The target was the redox-sensing transcriptional repressor Rex from Gemmatimonadota.

Target sequence: MARKISDSTVRRLSRYLRRLRNLDRQEVKVVSSRELAESTGTTAAQVRKDLSHFGSFGKRGHGYAVPELRVRLEEILGLTRRWRVAVLGVGKIGSALLGYGFFAQRGFDVVAAFDSDRTKIGWELSGVRVQPLSELEPTFVDREISIAIIATPVEAAQEVATRAVRAGARAILNFAPIKLHLSPDVAVREMDVTLELEGLCYMVTAAGSAAEDIE

Starting sequence of the 64-residue minibinder: SEREERQRRFKEAGELYMSGNDKLQFAYLILTKGNVSERRRRKAARLVKTAARLIAKADAILSQ

Nothing was measured in a laboratory; the structures and the outcomes alike came from computational prediction.

## Variant 1: L29->F

Where L29->F was made, the binder's predicted affinity slipped below that of the starting design. L29, in the binder's first helix, had packed against target residues R12 and R15, whereas the phenylalanine variant could not be placed on the target with confidence. A leucine can lie along the aliphatic stems of arginines, and a larger, rigid ring may have fitted that space less well.

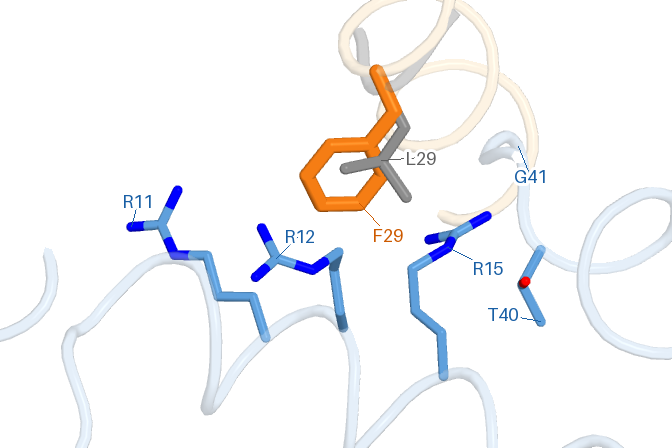
The L29->F site, with the old side chain in gray, the new one in orange, and target residues R11, R12, R15, T40 and G41 in blue. These views use one predicted model apiece and draw its polar contacts as dashes; a bond that most other predictions lack is treated as absent in the text.

## Variant 2: L24->W

With L24->W, the binder ranked below the starting design in predicted binding. L24, also in the first helix, had made a hydrophobic contact with target L200, and no reliable arrangement of the complex emerged after the replacement. Tryptophan is itself hydrophobic, so the bulk of its indole was a likelier problem than polarity.

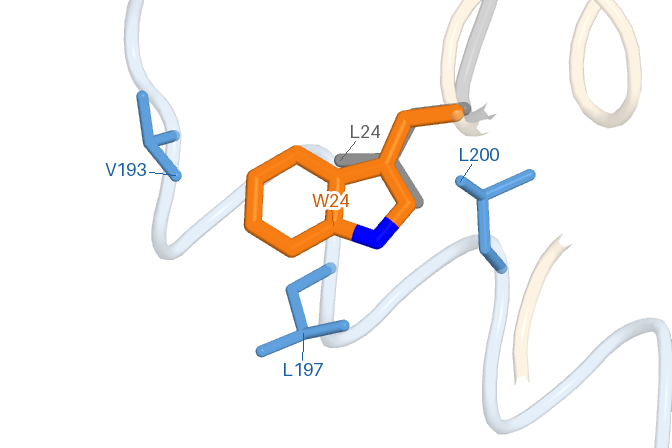
The L24->W site beside target residues V193, L197 and L200.

## Variant 3: R6->Q

According to the model, binding moved downward after R6->Q. Near the beginning of the first helix, binder R6 had rested against target W123; with glutamine there, the binding mode became uncertain. Arginine offers an aromatic ring both a long side chain and a flat, positively charged group, and the shorter, neutral glutamine probably made a poorer partner.

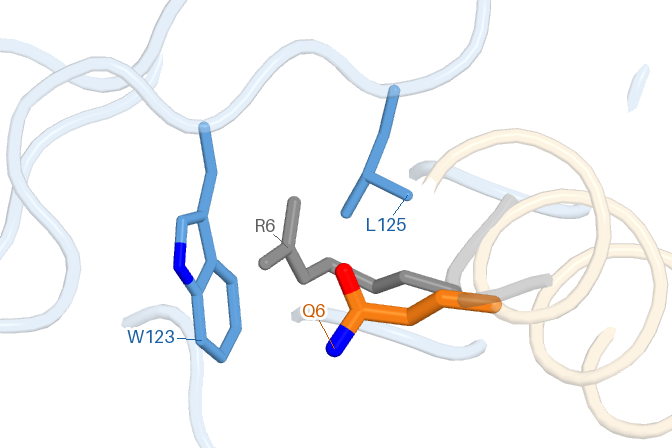
R6->Q shown with target residues W123 and L125.

## Variant 4: F10->Q

Carrying F10->Q, the binder was expected to attach less firmly than the starting design. F10, one helical turn beyond binder R6, had packed against target S95, W123 and L125. The variant gave no dependable complex to inspect, but exchanging an aromatic ring for a polar amide plausibly left this largely hydrophobic patch poorly covered.

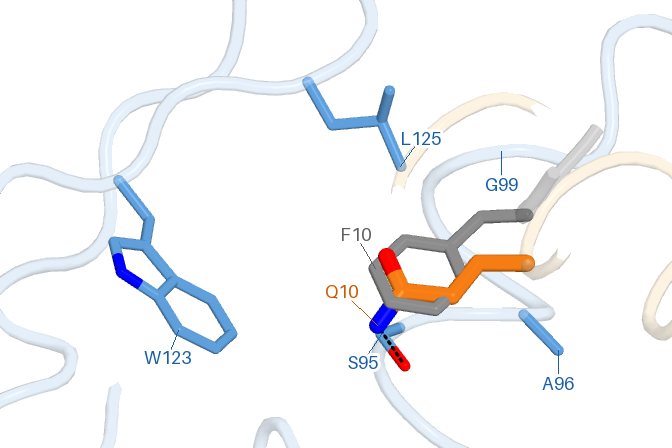
F10->Q among target residues S95, A96, G99, W123 and L125.

## Variant 5: Y17->A and V48->Y

The binder carrying Y17->A and V48->Y underperformed the starting design in modelled binding. Y17 in its first helix had contacted target V193, and V48 in its second helix had contacted target L200. The new contacts could not be assigned with confidence. One replacement removed a large side chain and the other introduced one, so lost packing, crowding or both could have been responsible.

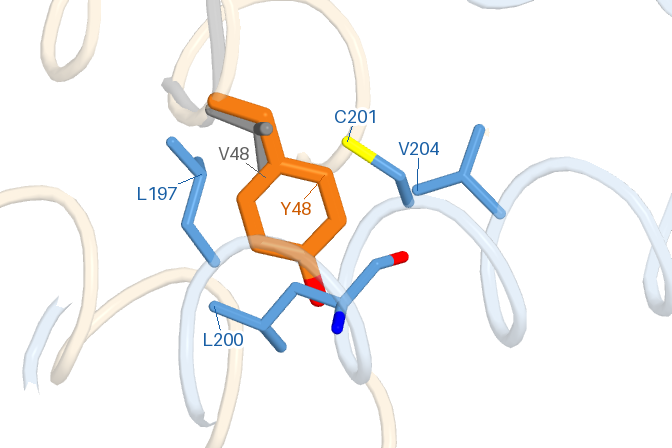
V48->Y, with the variant laid onto the earlier design's pose, near target L197, L200, C201 and V204.

## Variant 6: F26->S

Where F26->S was made, the computed affinity fell. In the first helix, binder F26 had lain across target R15, S39, T40 and G41, where a target helix gives way to a loop. The serine variant had no well-defined position on the target, and its small side chain presumably could not span the surface that the ring had covered.

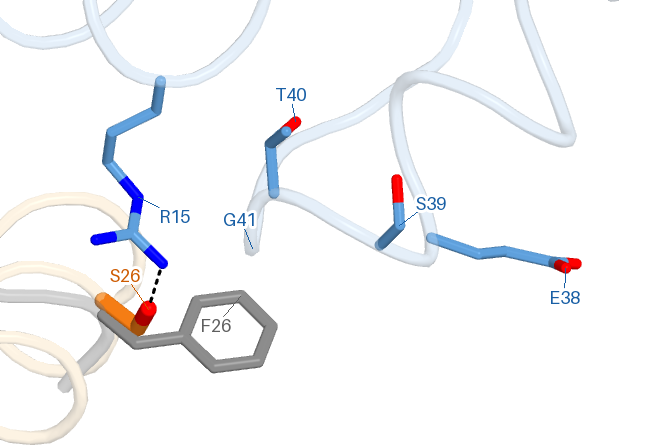
F26->S facing target residues R15, E38, S39, T40 and G41.

## Variant 7: F26->E

With F26->E, the variant was predicted to rank below the starting design as a binder. Glutamate might in principle have paired with target R15, but no trustworthy complex was obtained. Taken with the serine result, this suggested that the ring's broad packing against target R15 and S39 to G41 mattered more than the opportunity for a polar interaction.

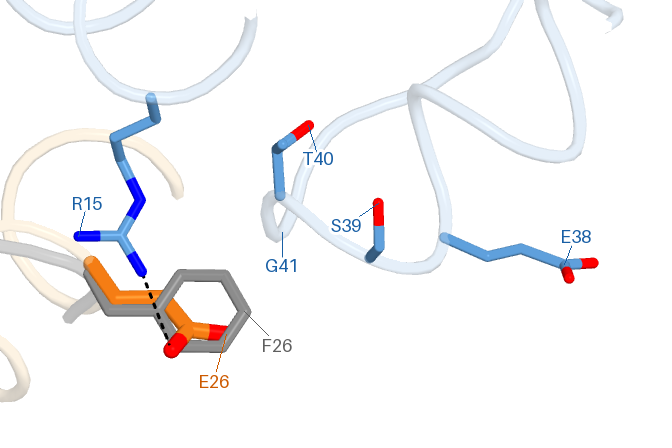
F26->E facing target residues R15, E38, S39, T40 and G41.

## Variant 8: L24->Y

In the model, binding after L24->Y moved downward, and the starting design remained the best design so far. The contact between binder L24 and target L200 gave way to an uncertain placement of the binder. Tyrosine and tryptophan had now both been unfavorable here, consistent with a site that accommodated an aliphatic chain more readily than a broad aromatic ring.

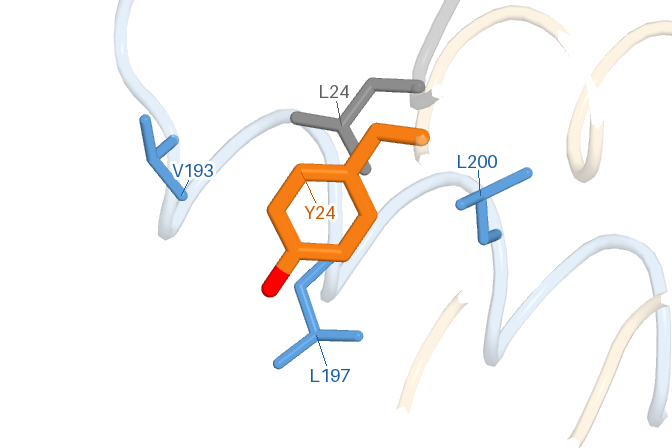
The L24->Y site beside target residues V193, L197 and L200.

## Variant 9: N21->F

Carrying N21->F, the binder was predicted to attach far more firmly. N21, in the first helix, had only grazed target M191 and V193, whereas F21 packed against target F175 and V193. The gain probably came from placing a large nonpolar ring against a hydrophobic patch that the small amide had left mostly unused.

Elsewhere, binder E15 came to rest on target Y100 and binder Q25 formed a hydrogen bond to target R15, although binder Q7 lost its packing against target L125. N21->F was carried forward, and this variant became the best design so far.

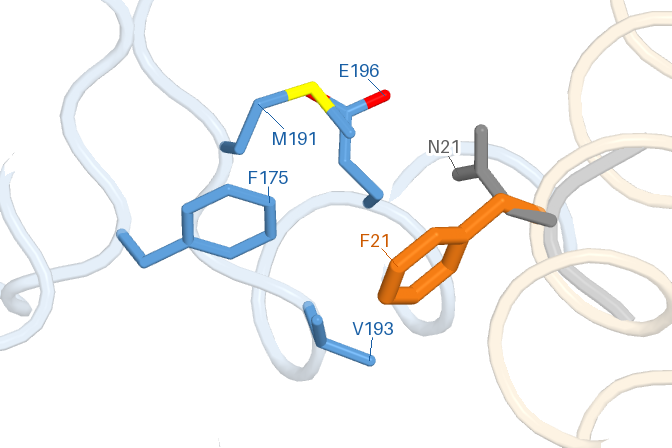
N21->F among target residues F175, M191, V193 and E196.

## Variant 10: D22->T

The binder carrying D22->T fell far short of the best design so far in predicted binding. D22, in its first helix, had formed salt bridges with target R15 and R18, and the threonine variant could not be positioned reliably. A neutral hydroxyl cannot offset the charge of neighboring arginines as a carboxylate does, which likely accounted for the large loss.

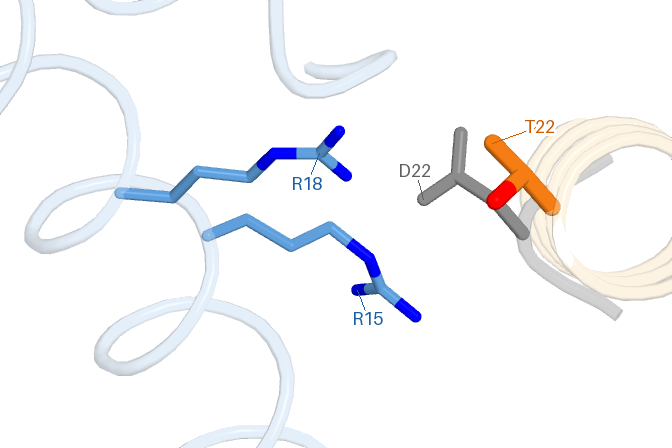
D22->T opposite target residues R15 and R18.

## Variant 11: Q7->E and F26->E

Where Q7->E and F26->E were made together in the first helix, predicted affinity dropped sharply. Binder Q7 had hydrogen-bonded to target S126, including its backbone, and binder F26 had packed against target R15, T40 and G41. The resulting complex was too uncertain to interpret. Glutamate lacks both the donor group of glutamine and the ring of phenylalanine; F26->E had already been unfavorable alone, but the contribution of Q7->E could not be separated.

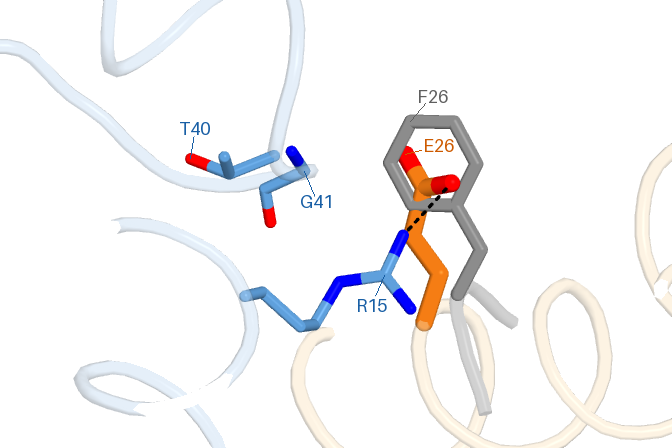
The F26->E replacement with target residues R15, T40 and G41.

## Variant 12: E38->N

With E38->N, the binder ranked below the best design so far in computed binding. Neither glutamate nor asparagine at this position in the binder's second helix made a persistent contact with the target. The contacts therefore did not explain the loss, and the glutamate was retained.

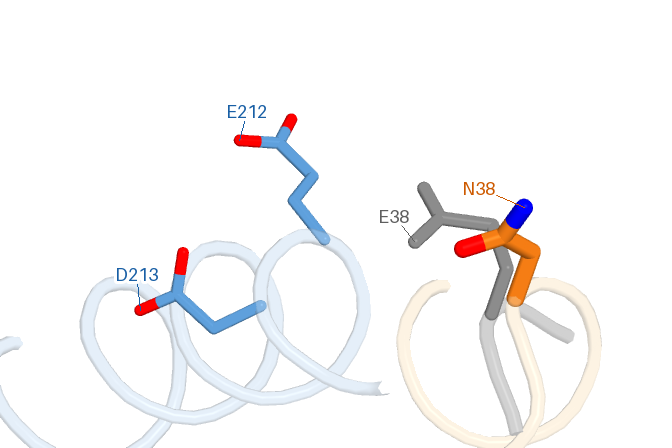
The binder's E38->N site with target residues E212 and D213.

## Variant 13: M18->R and A44->S

According to the model, binding moved steeply downward after M18->R and A44->S. Binder M18, in the first helix, had packed against target Y100, while binder A44, in the second, had only brushed target V204. No convincing binding mode was found for the variant. Both replacements put more polar groups beside hydrophobic target residues, and although the charged arginine seemed the greater disturbance, neither was tested alone.

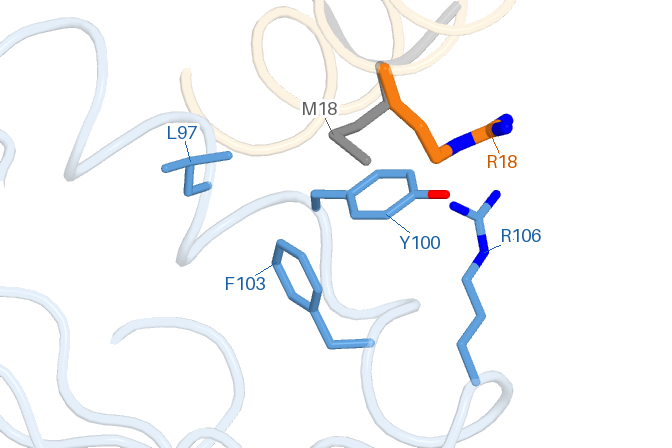
M18->R, with the variant laid onto the earlier design's pose, near target L97, Y100, F103 and R106.

## Variant 14: F10->R

Carrying F10->R, the binder was expected to attach far less firmly. Binder F10 had contacted target S95, W123 and L125, but the arginine kept only the contact with S95. Nearby, binder R6 lost its packing on target W123, and binder Q7 lost its hydrogen bonds to target S126.

New contacts at the other end of the helix, from binder F26 to target S39 and from binder I30 to target G41, evidently did not compensate. Together with F10->Q, this suggested that the phenyl ring anchored the beginning of the first helix in a way that neither polar side chain could.

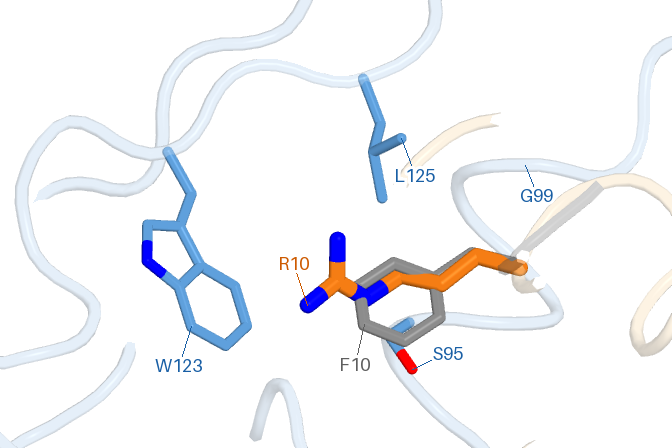
F10->R among target residues S95, G99, W123 and L125.

## Variant 15: L62->A

The binder carrying L62->A outperformed the best design so far in predicted binding. Near the end of the second helix, alanine packed against target K92, as leucine had. Binder S63 lost its hydrogen bond to that lysine, but binder F10, F26 and I30 gained contacts with target A96, S39 and G41, respectively. The smaller side chain may have let the binder settle more favorably along the target. L62->A was carried forward alongside N21->F.

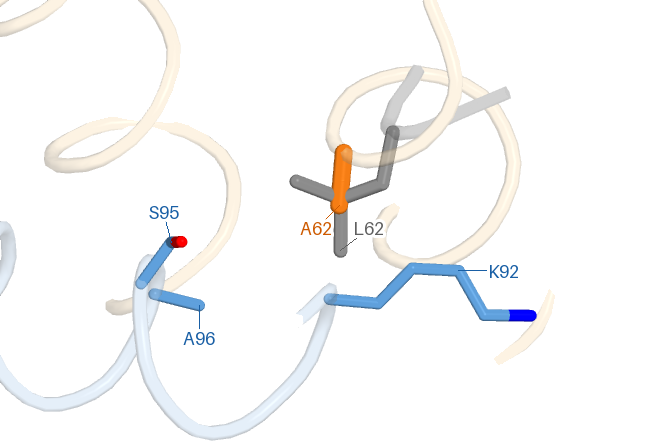
L62->A beside target residues K92, S95 and A96.

## Variant 16: I30->L

With I30->L, the binder ranked about level with the best design so far in modelled binding. Late in the first helix, I30 had packed against target G41, which the leucine scarcely reached. Binder A27 gained a contact with target L200, while binder F26, R40 and A52 lost packing against target S39, G41 and L197, respectively. These shifts apparently mattered little in sum, and the isoleucine was kept.

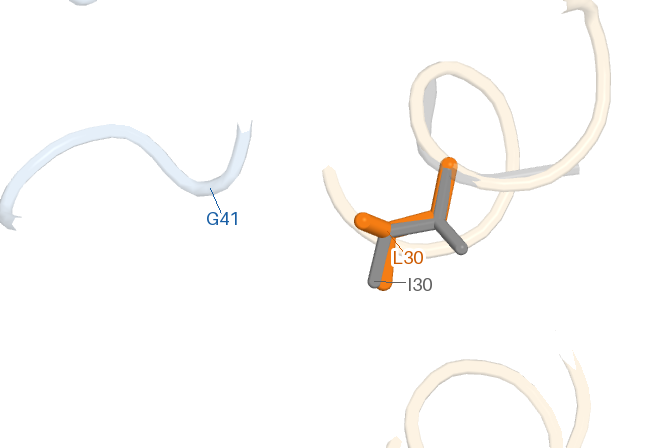
I30->L next to target residue G41.

## Variant 17: E15->P and F26->H

In the model, binding moved far downward after E15->P and F26->H. Binder E15 had rested on target Y100, and binder F26 on target R15 and S39 to G41; the variant's placement was unresolved. Proline could have distorted the first helix by interrupting its backbone hydrogen bonds, and histidine offered a smaller, more polar ring than phenylalanine. The loss could not be assigned to either replacement individually.

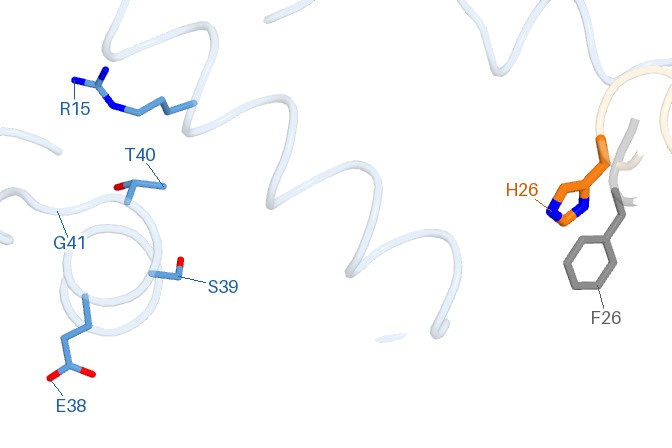
F26->H facing target residues R15, E38, S39, T40 and G41.

## Variant 18: L24->M and Q25->D

Carrying L24->M and Q25->D, the binder was predicted to attach more firmly than the best design so far. In the first helix, binder M24 kept the leucine's contacts with target L197 and L200 and also reached target E196. Binder Q25 had packed against target R11 and R15, with a hydrogen bond to the latter, whereas D25 formed salt bridges with both.

Binder K11 also gained packing on target F102, and binder D59 packed against target K92 and formed a salt bridge with it. Binder I30 and A52 lost their respective contacts with target G41 and L197. Flexible methionine may have fitted where aromatic rings had not, and aspartate plausibly complemented the cluster of arginines, but their separate contributions were unknown. Both replacements were kept.

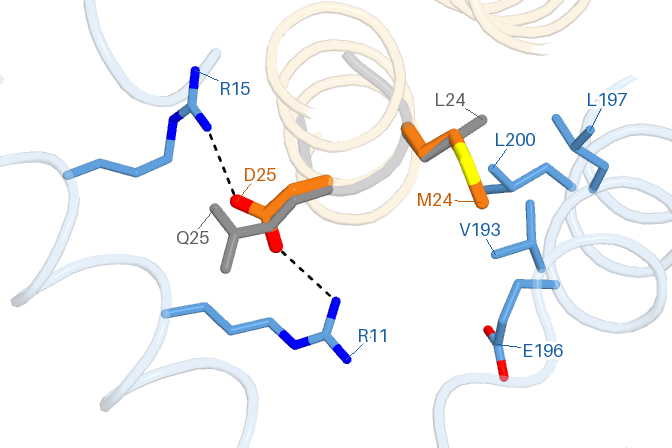
L24->M and Q25->D with target residues R11, R15, V193, E196, L197 and L200.

## The overall best design and the preferences of Rex

The best design overall combined N21->F, L24->M, Q25->D and L62->A. Its interface was modelled with confidence, and its predicted binding was far better than that of the starting design.

Final sequence: SEREERQRRFKEAGELYMSGFDKMDFAYLILTKGNVSERRRRKAARLVKTAARLIAKADAIASQ

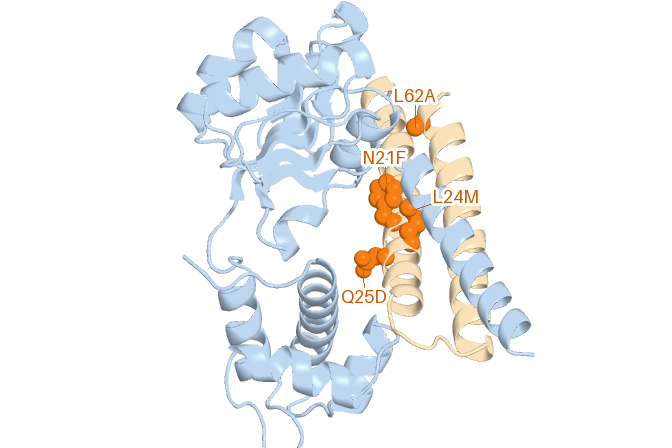
The whole final complex, with the target in pale blue, the binder in pale orange, and the side chains that differ from the start as orange spheres.

The predictions favored an interface carried mainly by the binder's first helix, with phenylalanine at three positions. Binder F10 covered target S95, A96, W123 and L125; binder F21 met target F175, M191 and V193; and binder F26 lay across target R15 and S39 to G41. They also favored acidic side chains opposite the target's arginines, most clearly binder D22 against target R15 and R18 and, as part of a paired change, binder D25 against target R11 and R15.

Around these anchors, the preferred binder had arginine at position 6 against target W123, leucine or methionine at position 24 against target L197 and L200, and leucine at position 29 against the arginine stems. In the second helix, a small alanine was preferred to leucine at position 62, beside target K92.

The predictions argued against polar or charged replacements of binder F10 and F26, aromatic bulk at binder positions 24 and 29, and removal of the charge from binder R6, D22 or, for unexplained reasons, E38. Binder Q7, E15, Y17, M18, A44 and V48 were changed only in unfavorable pairs, so the case for preserving each of them was more tentative.